Client: How does a nanobody grip a site where exposed hydrophobic side chains sit among charged ones? The target is a DUF503 domain-containing protein from Syntrophomonadaceae.

Target: MYVIYGHCELFLPYAANLKDKRMVIRSILDRLKKRINISALEIKYQDLWQRSMLGFAAVAASQTDLNLIREAVRSTLDLHLSEAEIIGLNFDIIPIISD

Starting nanobody: QVQLQESGGGLVQAGGSLRLSCAASGNISNALFLGWYRQAPGKERELVASIFRQTKLFYADSVKGRFTISRDNAKNTVYLQMNSLKPEDTAVYYCAAYFTEPSSSNPRGGHLAEYWGQGTQVTVSS

Predicted starting complex, target first:
Amino acid sequence: MYVIYGHCELFLPYAANLKDKRMVIRSILDRLKKRINISALEIKYQDLWQRSMLGFAAVAASQTDLNLIREAVRSTLDLHLSEAEIIGLNFDIIPIISD
Amino acid sequence: QVQLQESGGGLVQAGGSLRLSCAASGNISNALFLGWYRQAPGKERELVASIFRQTKLFYADSVKGRFTISRDNAKNTVYLQMNSLKPEDTAVYYCAAYFTEPSSSNPRGGHLAEYWGQGTQVTVSS
């Protein structure tokens, strides 16, 4: 059993104002949360039009679940590539030790 | 680190033309994004024109067909040719460059570096 967490830095080349950026970010976060059970939000650059950093965390029961979570995050971001460029995407994994 | 300096602003009559230049102190050929922005008094800064990933051009609807972004990598300079100028084009114009850089604390994580010029005034009289 694992905790997987990480962050993604995004660049939005054509966002014209904060509303445009927030609309794209909300779409990404809403789609991701519909696909998997994950905590996700914007963690940096909330007031910048063309930059964002998303943070996320989830519990995984197996290596298969870890792979599904990583793929869901990447494929959700890939669906928005016309609006948001992936600058960096980082995952970390913490094993949950049972007594 | 890259420094950007705009030039070529000034006063011009409506219907006239100006060419803005943005001289970079470093290599811009690998920039993720090169852009011209403008900010009129009392308004938010807006993207006017850009080059994304070296080849993808963008123009704001208000300037399409009148403005042309270009660059000269040998001179490390970005240009904005502004034709058929209108009083509504009056603003301070800014040049910006965005680069991707690997993180020094996490080599697999990229991060964005952004650089801005100080701006050049364009005033279009009727």

Consultant: It has to cover the greasy surface while giving nearby charges partners. The target's strands present F11 and I87 amid E9, R51 and E85, and its loops add P13, Y14 and Q50. Numbering runs sequentially along each chain. Every structure and binding change here is a computational prediction, not an observation.

Client: Take binder L32→V, in CDR1. The leucine rests on target F11.

Consultant: Predicted binding is weaker. Valine makes no lasting contact, probably because it is too short to reach the ring.

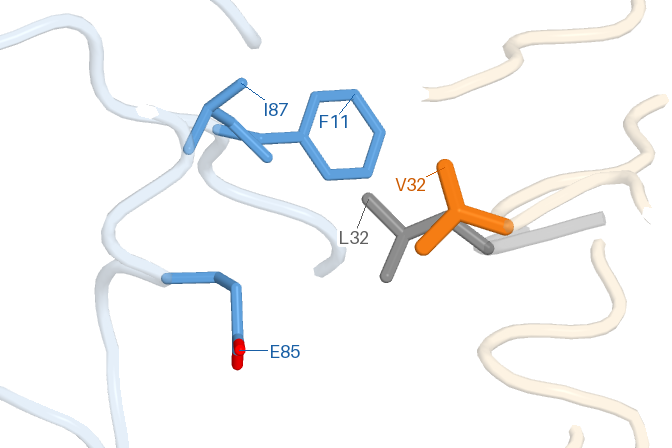
L32→V near target F11, E85 and I87, with old side chains gray, new ones orange and target residues blue. Only one of the repeated predictions is pictured each time, with dashes for its possible hydrogen bonds; the text goes by what most predictions agree on, which may be fewer bonds.

Client: What about L32→N, F58→I, Y98→W and G110→A together? L32 and Y98 touch target F11, F58 meets Y14, and G110 grazes E9, I87 and G88.

Consultant: The modelled interface deteriorates sharply. No reliable pose emerges, so blame cannot be assigned among the four.

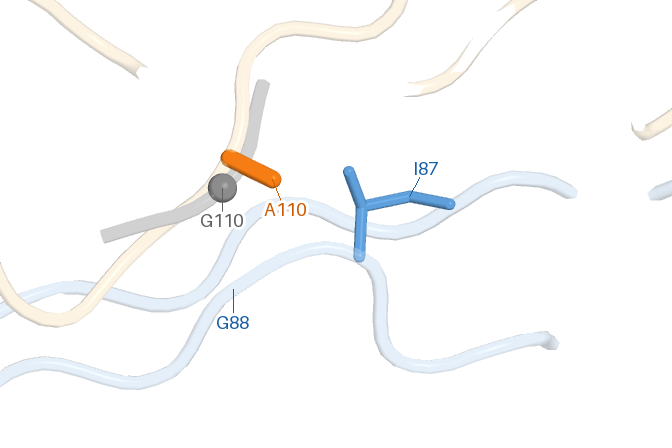
G110→A, overlaid on the earlier pose, near target I87 and G88.

Client: And Y98→F alone, where that CDR3 tyrosine lies against target F11?

Consultant: Predicted binding is stronger, and this becomes the running best. F98 keeps the contact, while binder L32 gains one with target E85. Removing the hydroxyl may spare the cost of burying a polar group.

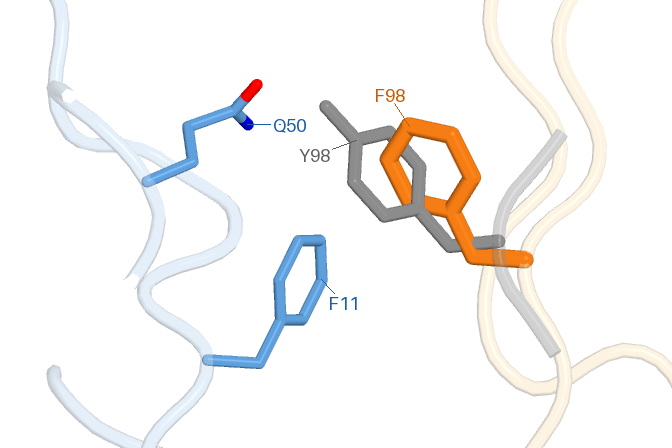
Y98→F near target F11 and Q50.

Client: Now F52→Y, F58→K, T100→K and G110→H. In CDR2, F52 covers target F11, P13 and E85, and F58 touches Y14. In CDR3, T100 and G110 skim I87, the glycine also brushing E9 and G88.

Consultant: The modelled interface improves, so all four join the running best. Y52 hydrogen-bonds to E85 and adds contact with Y14. K58 lies along Y14 and bonds to its backbone. K100 forms a salt bridge with E85, bonds to the I86 backbone and leans on I87, as does H110. Pairing polar groups while keeping the packing plausibly helps, though no single substitution is isolated.

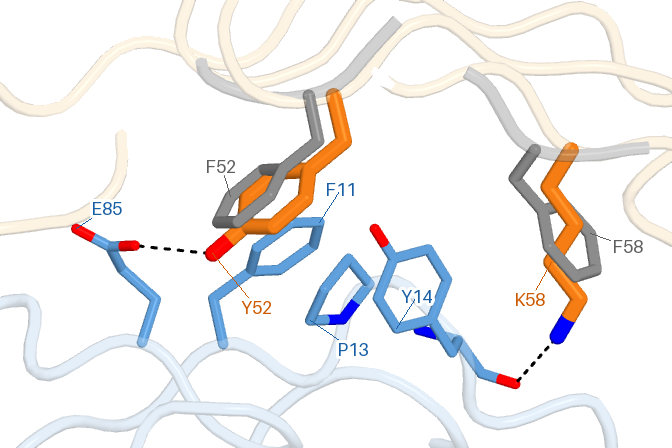
F52→Y and F58→K near target F11, P13, Y14 and E85.

Client: How about F33→V, R53→F, N106→P and H111→F? F33 sits on target F11 and P13, R53 pairs with E85, N106 hydrogen-bonds to N90, and H111 grazes E9 and I87.

Consultant: Predicted binding is much weaker, with no trustworthy pose. Giving up a ring, a charge pair and a hydrogen bond at once may be too much.

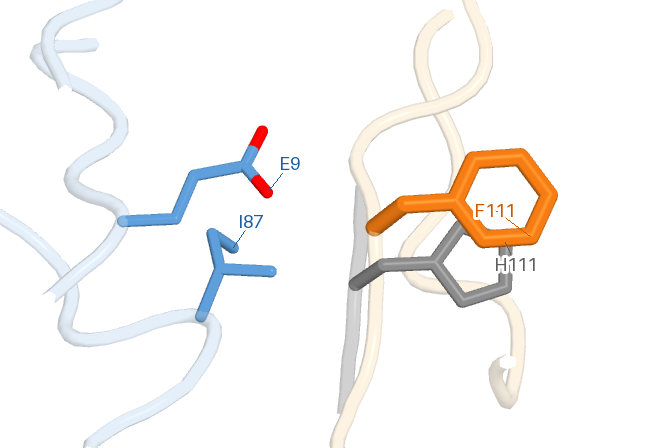
H111→F near target E9 and I87.

Client: Consider L112→I. This CDR3 leucine contacts target F11, R51 and I87, and its backbone bonds to E9.

Consultant: The modelled interface deteriorates greatly. Isoleucine touches the same three residues, but its backbone bonds to R51 instead. Binder L32 loses E85, and K100 loses its bond to I86. Branching nearer the backbone may shift the loop, although the contacts hardly explain so large an effect.

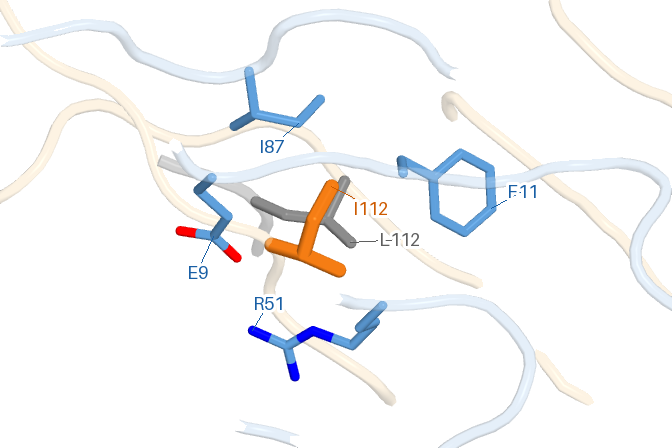
L112→I near target E9, F11, R51 and I87.

Client: What of L32→W, F33→L, R53→D and L112→Y? L32, F33 and L112 surround target F11, and R53 pairs with E85.

Consultant: This mutant's predicted binding is far weaker, and its placement is uncertain. Aspartate could repel E85 and the larger rings could crowd F11, but both are guesses.

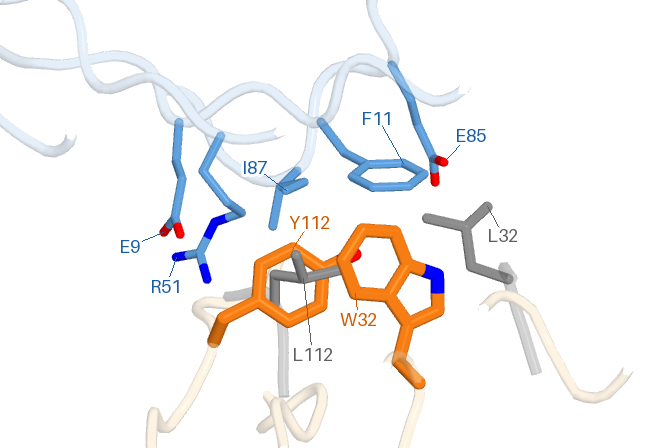
L112→Y and L32→W near target E9, F11, R51, E85 and I87.

Client: Then E114→Y, replacing CDR3's salt bridge to target R51?

Consultant: The modelled interface deteriorates markedly. Tyrosine still touches R51 and hydrogen-bonds to it, yet binder L112 loses its packing there and L32 leaves F11. A neutral hydroxyl seems a poor replacement for the negative charge.

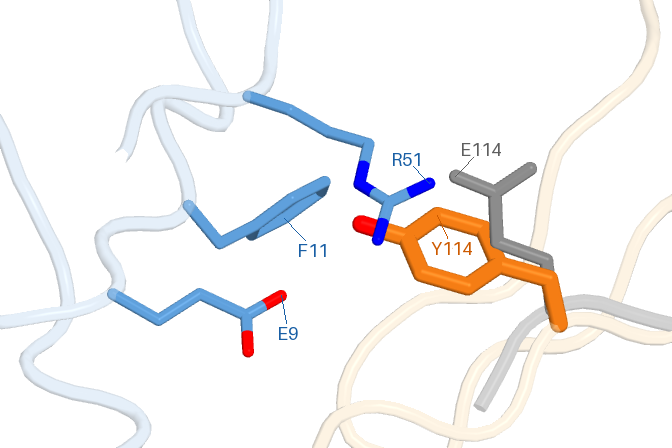
E114→Y near target E9, F11 and R51.

Client: And F33→Y, on the CDR1 ring covering target F11 and P13?

Consultant: Predicted binding is about the same, so F33 stays. Tyrosine keeps both contacts and adds a hydrogen bond to target Q50, which may merely repay the hydroxyl's lost bonds to water.

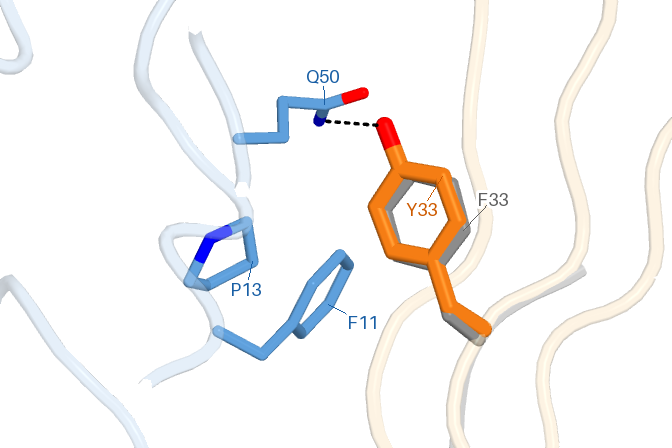
F33→Y near target F11, P13 and Q50.

Client: What do S103→T, S105→G and R108→G do? None of these CDR3 residues holds a steady contact.

Consultant: The modelled interface is essentially as good as before, and they are not kept. The replacements also stay clear of the target. Binder N106 loses its bond to N90, and H110 and E114 lose some packing, apparently at little cost.

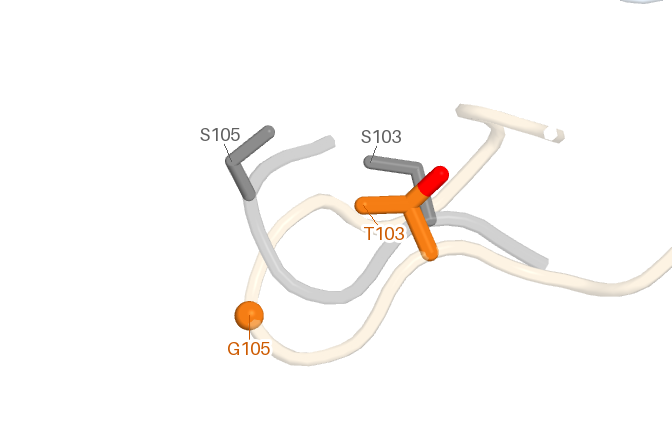
S103→T and S105→G, with no target residue close enough to draw.

Client: Take K58→N. The lysine rests on target Y14 and bonds to its backbone.

Consultant: There is little change in predicted binding, and K58 remains. Asparagine still touches Y14 without that bond, and binder L32 slips off F11. The lysine's bond therefore looks dispensable.

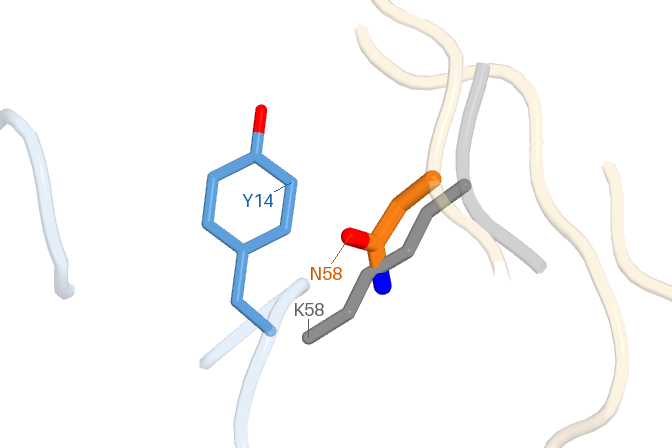
K58→N near target Y14.

Client: How about F33→L, Y52→H, H111→F and L112→F? F33, Y52 and L112 all contact target F11, Y52 also bonds to E85, and H111 brushes E9 and I87.

Consultant: Predicted binding becomes much weaker. L33 and F112 retain their packing, and F111 only skims I87. H52 bonds to Y14 and E85 but leaves F11, while position 112 loses its backbone bond to E9. Disturbance around F11 is a plausible cause, with no single culprit established.

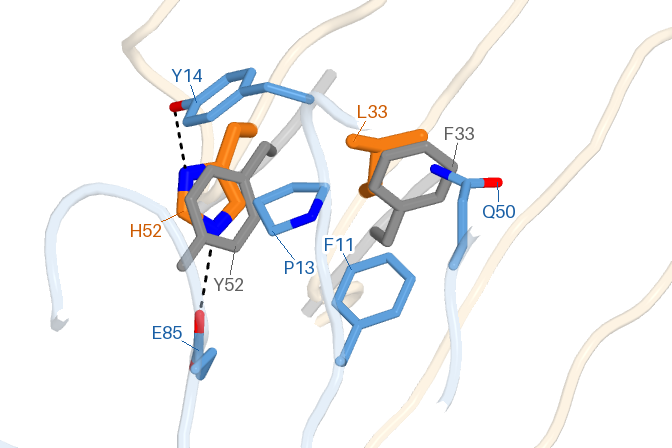
Y52→H and F33→L near target F11, P13, Y14, Q50 and E85.

Client: And H110→I, where histidine leans on target I87?

Consultant: The modelled interface holds roughly level, so histidine stays. Isoleucine just grazes E9, I87 and G88. Binder K100 gains packing on E85, and N106 loses its bond to N90. Position 110 seems peripheral.

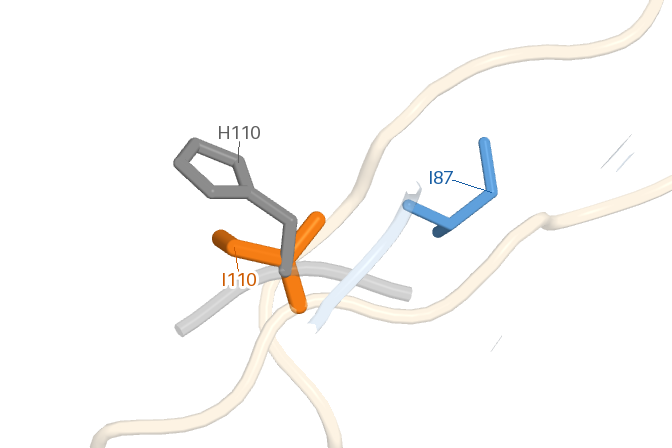
H110→I near target I87.

Client: What about F33→I, again at the contact with target F11 and P13?

Consultant: Predicted binding is far weaker, and no dependable pose is found. Since tyrosine is tolerated, a flat ring probably suits this surface better than a branched chain.

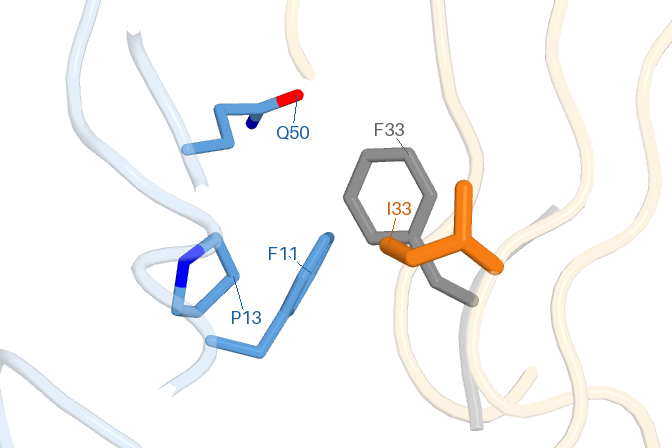
F33→I near target F11, P13 and Q50.

Client: Now Y52→K, R53→V and H111→R. Y52 covers target F11, P13 and Y14, both it and R53 engage E85, and H111 skims E9 and I87.

Consultant: The modelled interface deteriorates. K52 forms a salt bridge with E85 and keeps Y14, but abandons F11 and P13. V53 has no steady contact, and R111 remains marginal. The new charge pair probably cannot repay the lost ring and arginine.

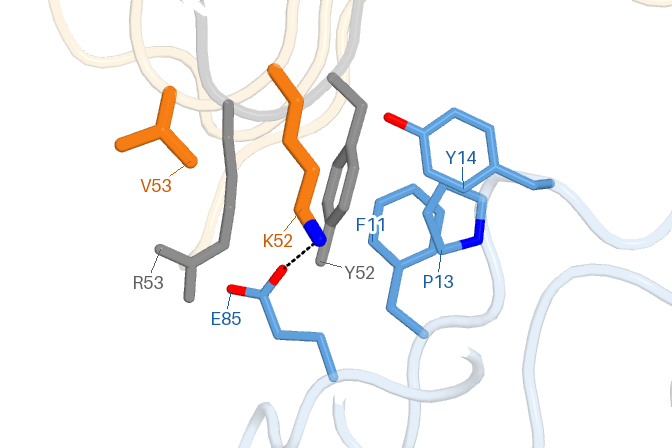
Y52→K and R53→V near target F11, P13, Y14 and E85.

Client: And Q54→G in CDR2, with S103→T and G109→L in CDR3? None has a steady target contact.

Consultant: Predicted binding is stronger, and all three enter the running best. G54 and T103 stay out of contact, whereas L109 settles on target G88, L89 and N90. Binder N106 and H110 lose their contacts with N90 and I87. Leucine's added packing is the likeliest explanation, though it is not tested alone.

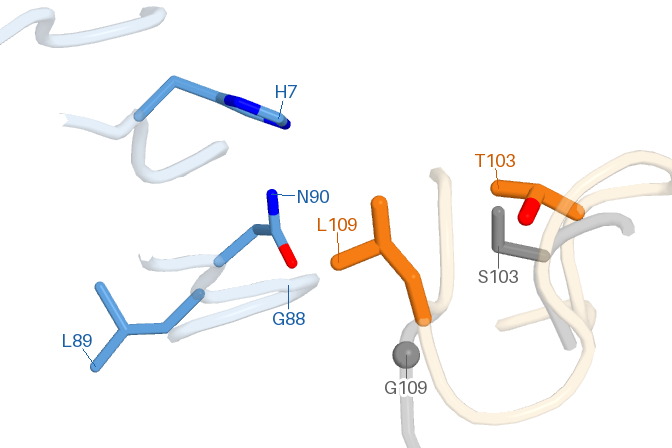
G109→L and S103→T, with target H7, G88, L89 and N90.

Client: Which design comes out best overall?

Consultant: That last mutant, with far stronger predicted binding than the start. It carries F52→Y, Q54→G, F58→K, Y98→F, T100→K, S103→T, G109→L and G110→H.

Final nanobody: QVQLQESGGGLVQAGGSLRLSCAASGNISNALFLGWYRQAPGKERELVASIYRGTKLKYADSVKGRFTISRDNAKNTVYLQMNSLKPEDTAVYYCAAFFKEPTSSNPRLHHLAEYWGQGTQVTVSS

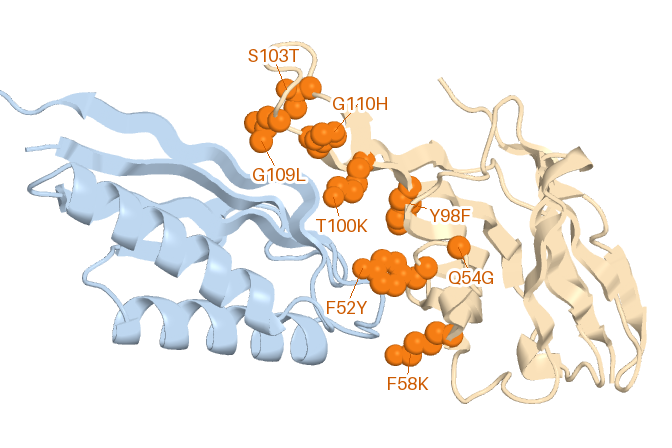
The final complex, with the target pale blue, the binder pale orange and changed side chains as orange spheres.

Client: So what does this target want?

Consultant: The predictions favor a closely fitted hydrophobic cluster around target F11: binder leucines at 32 and 112, phenylalanine at 98, and an aromatic ring at 33. Around it, they favor matched polar partners, with binder E114 facing target R51, and Y52, R53 and K100 facing E85. Binder Y37 bonds to target Q50, and L109 extends the packing over G88 to N90, although the evidence for 52, 53, 100 and 109 comes only from combined substitutions. Binder positions 58, 103, 105, 108 and 110 look more forgiving. The predictions argue against shortening 32, putting isoleucine at 33 or 112, or trading the charge at 114 for tyrosine.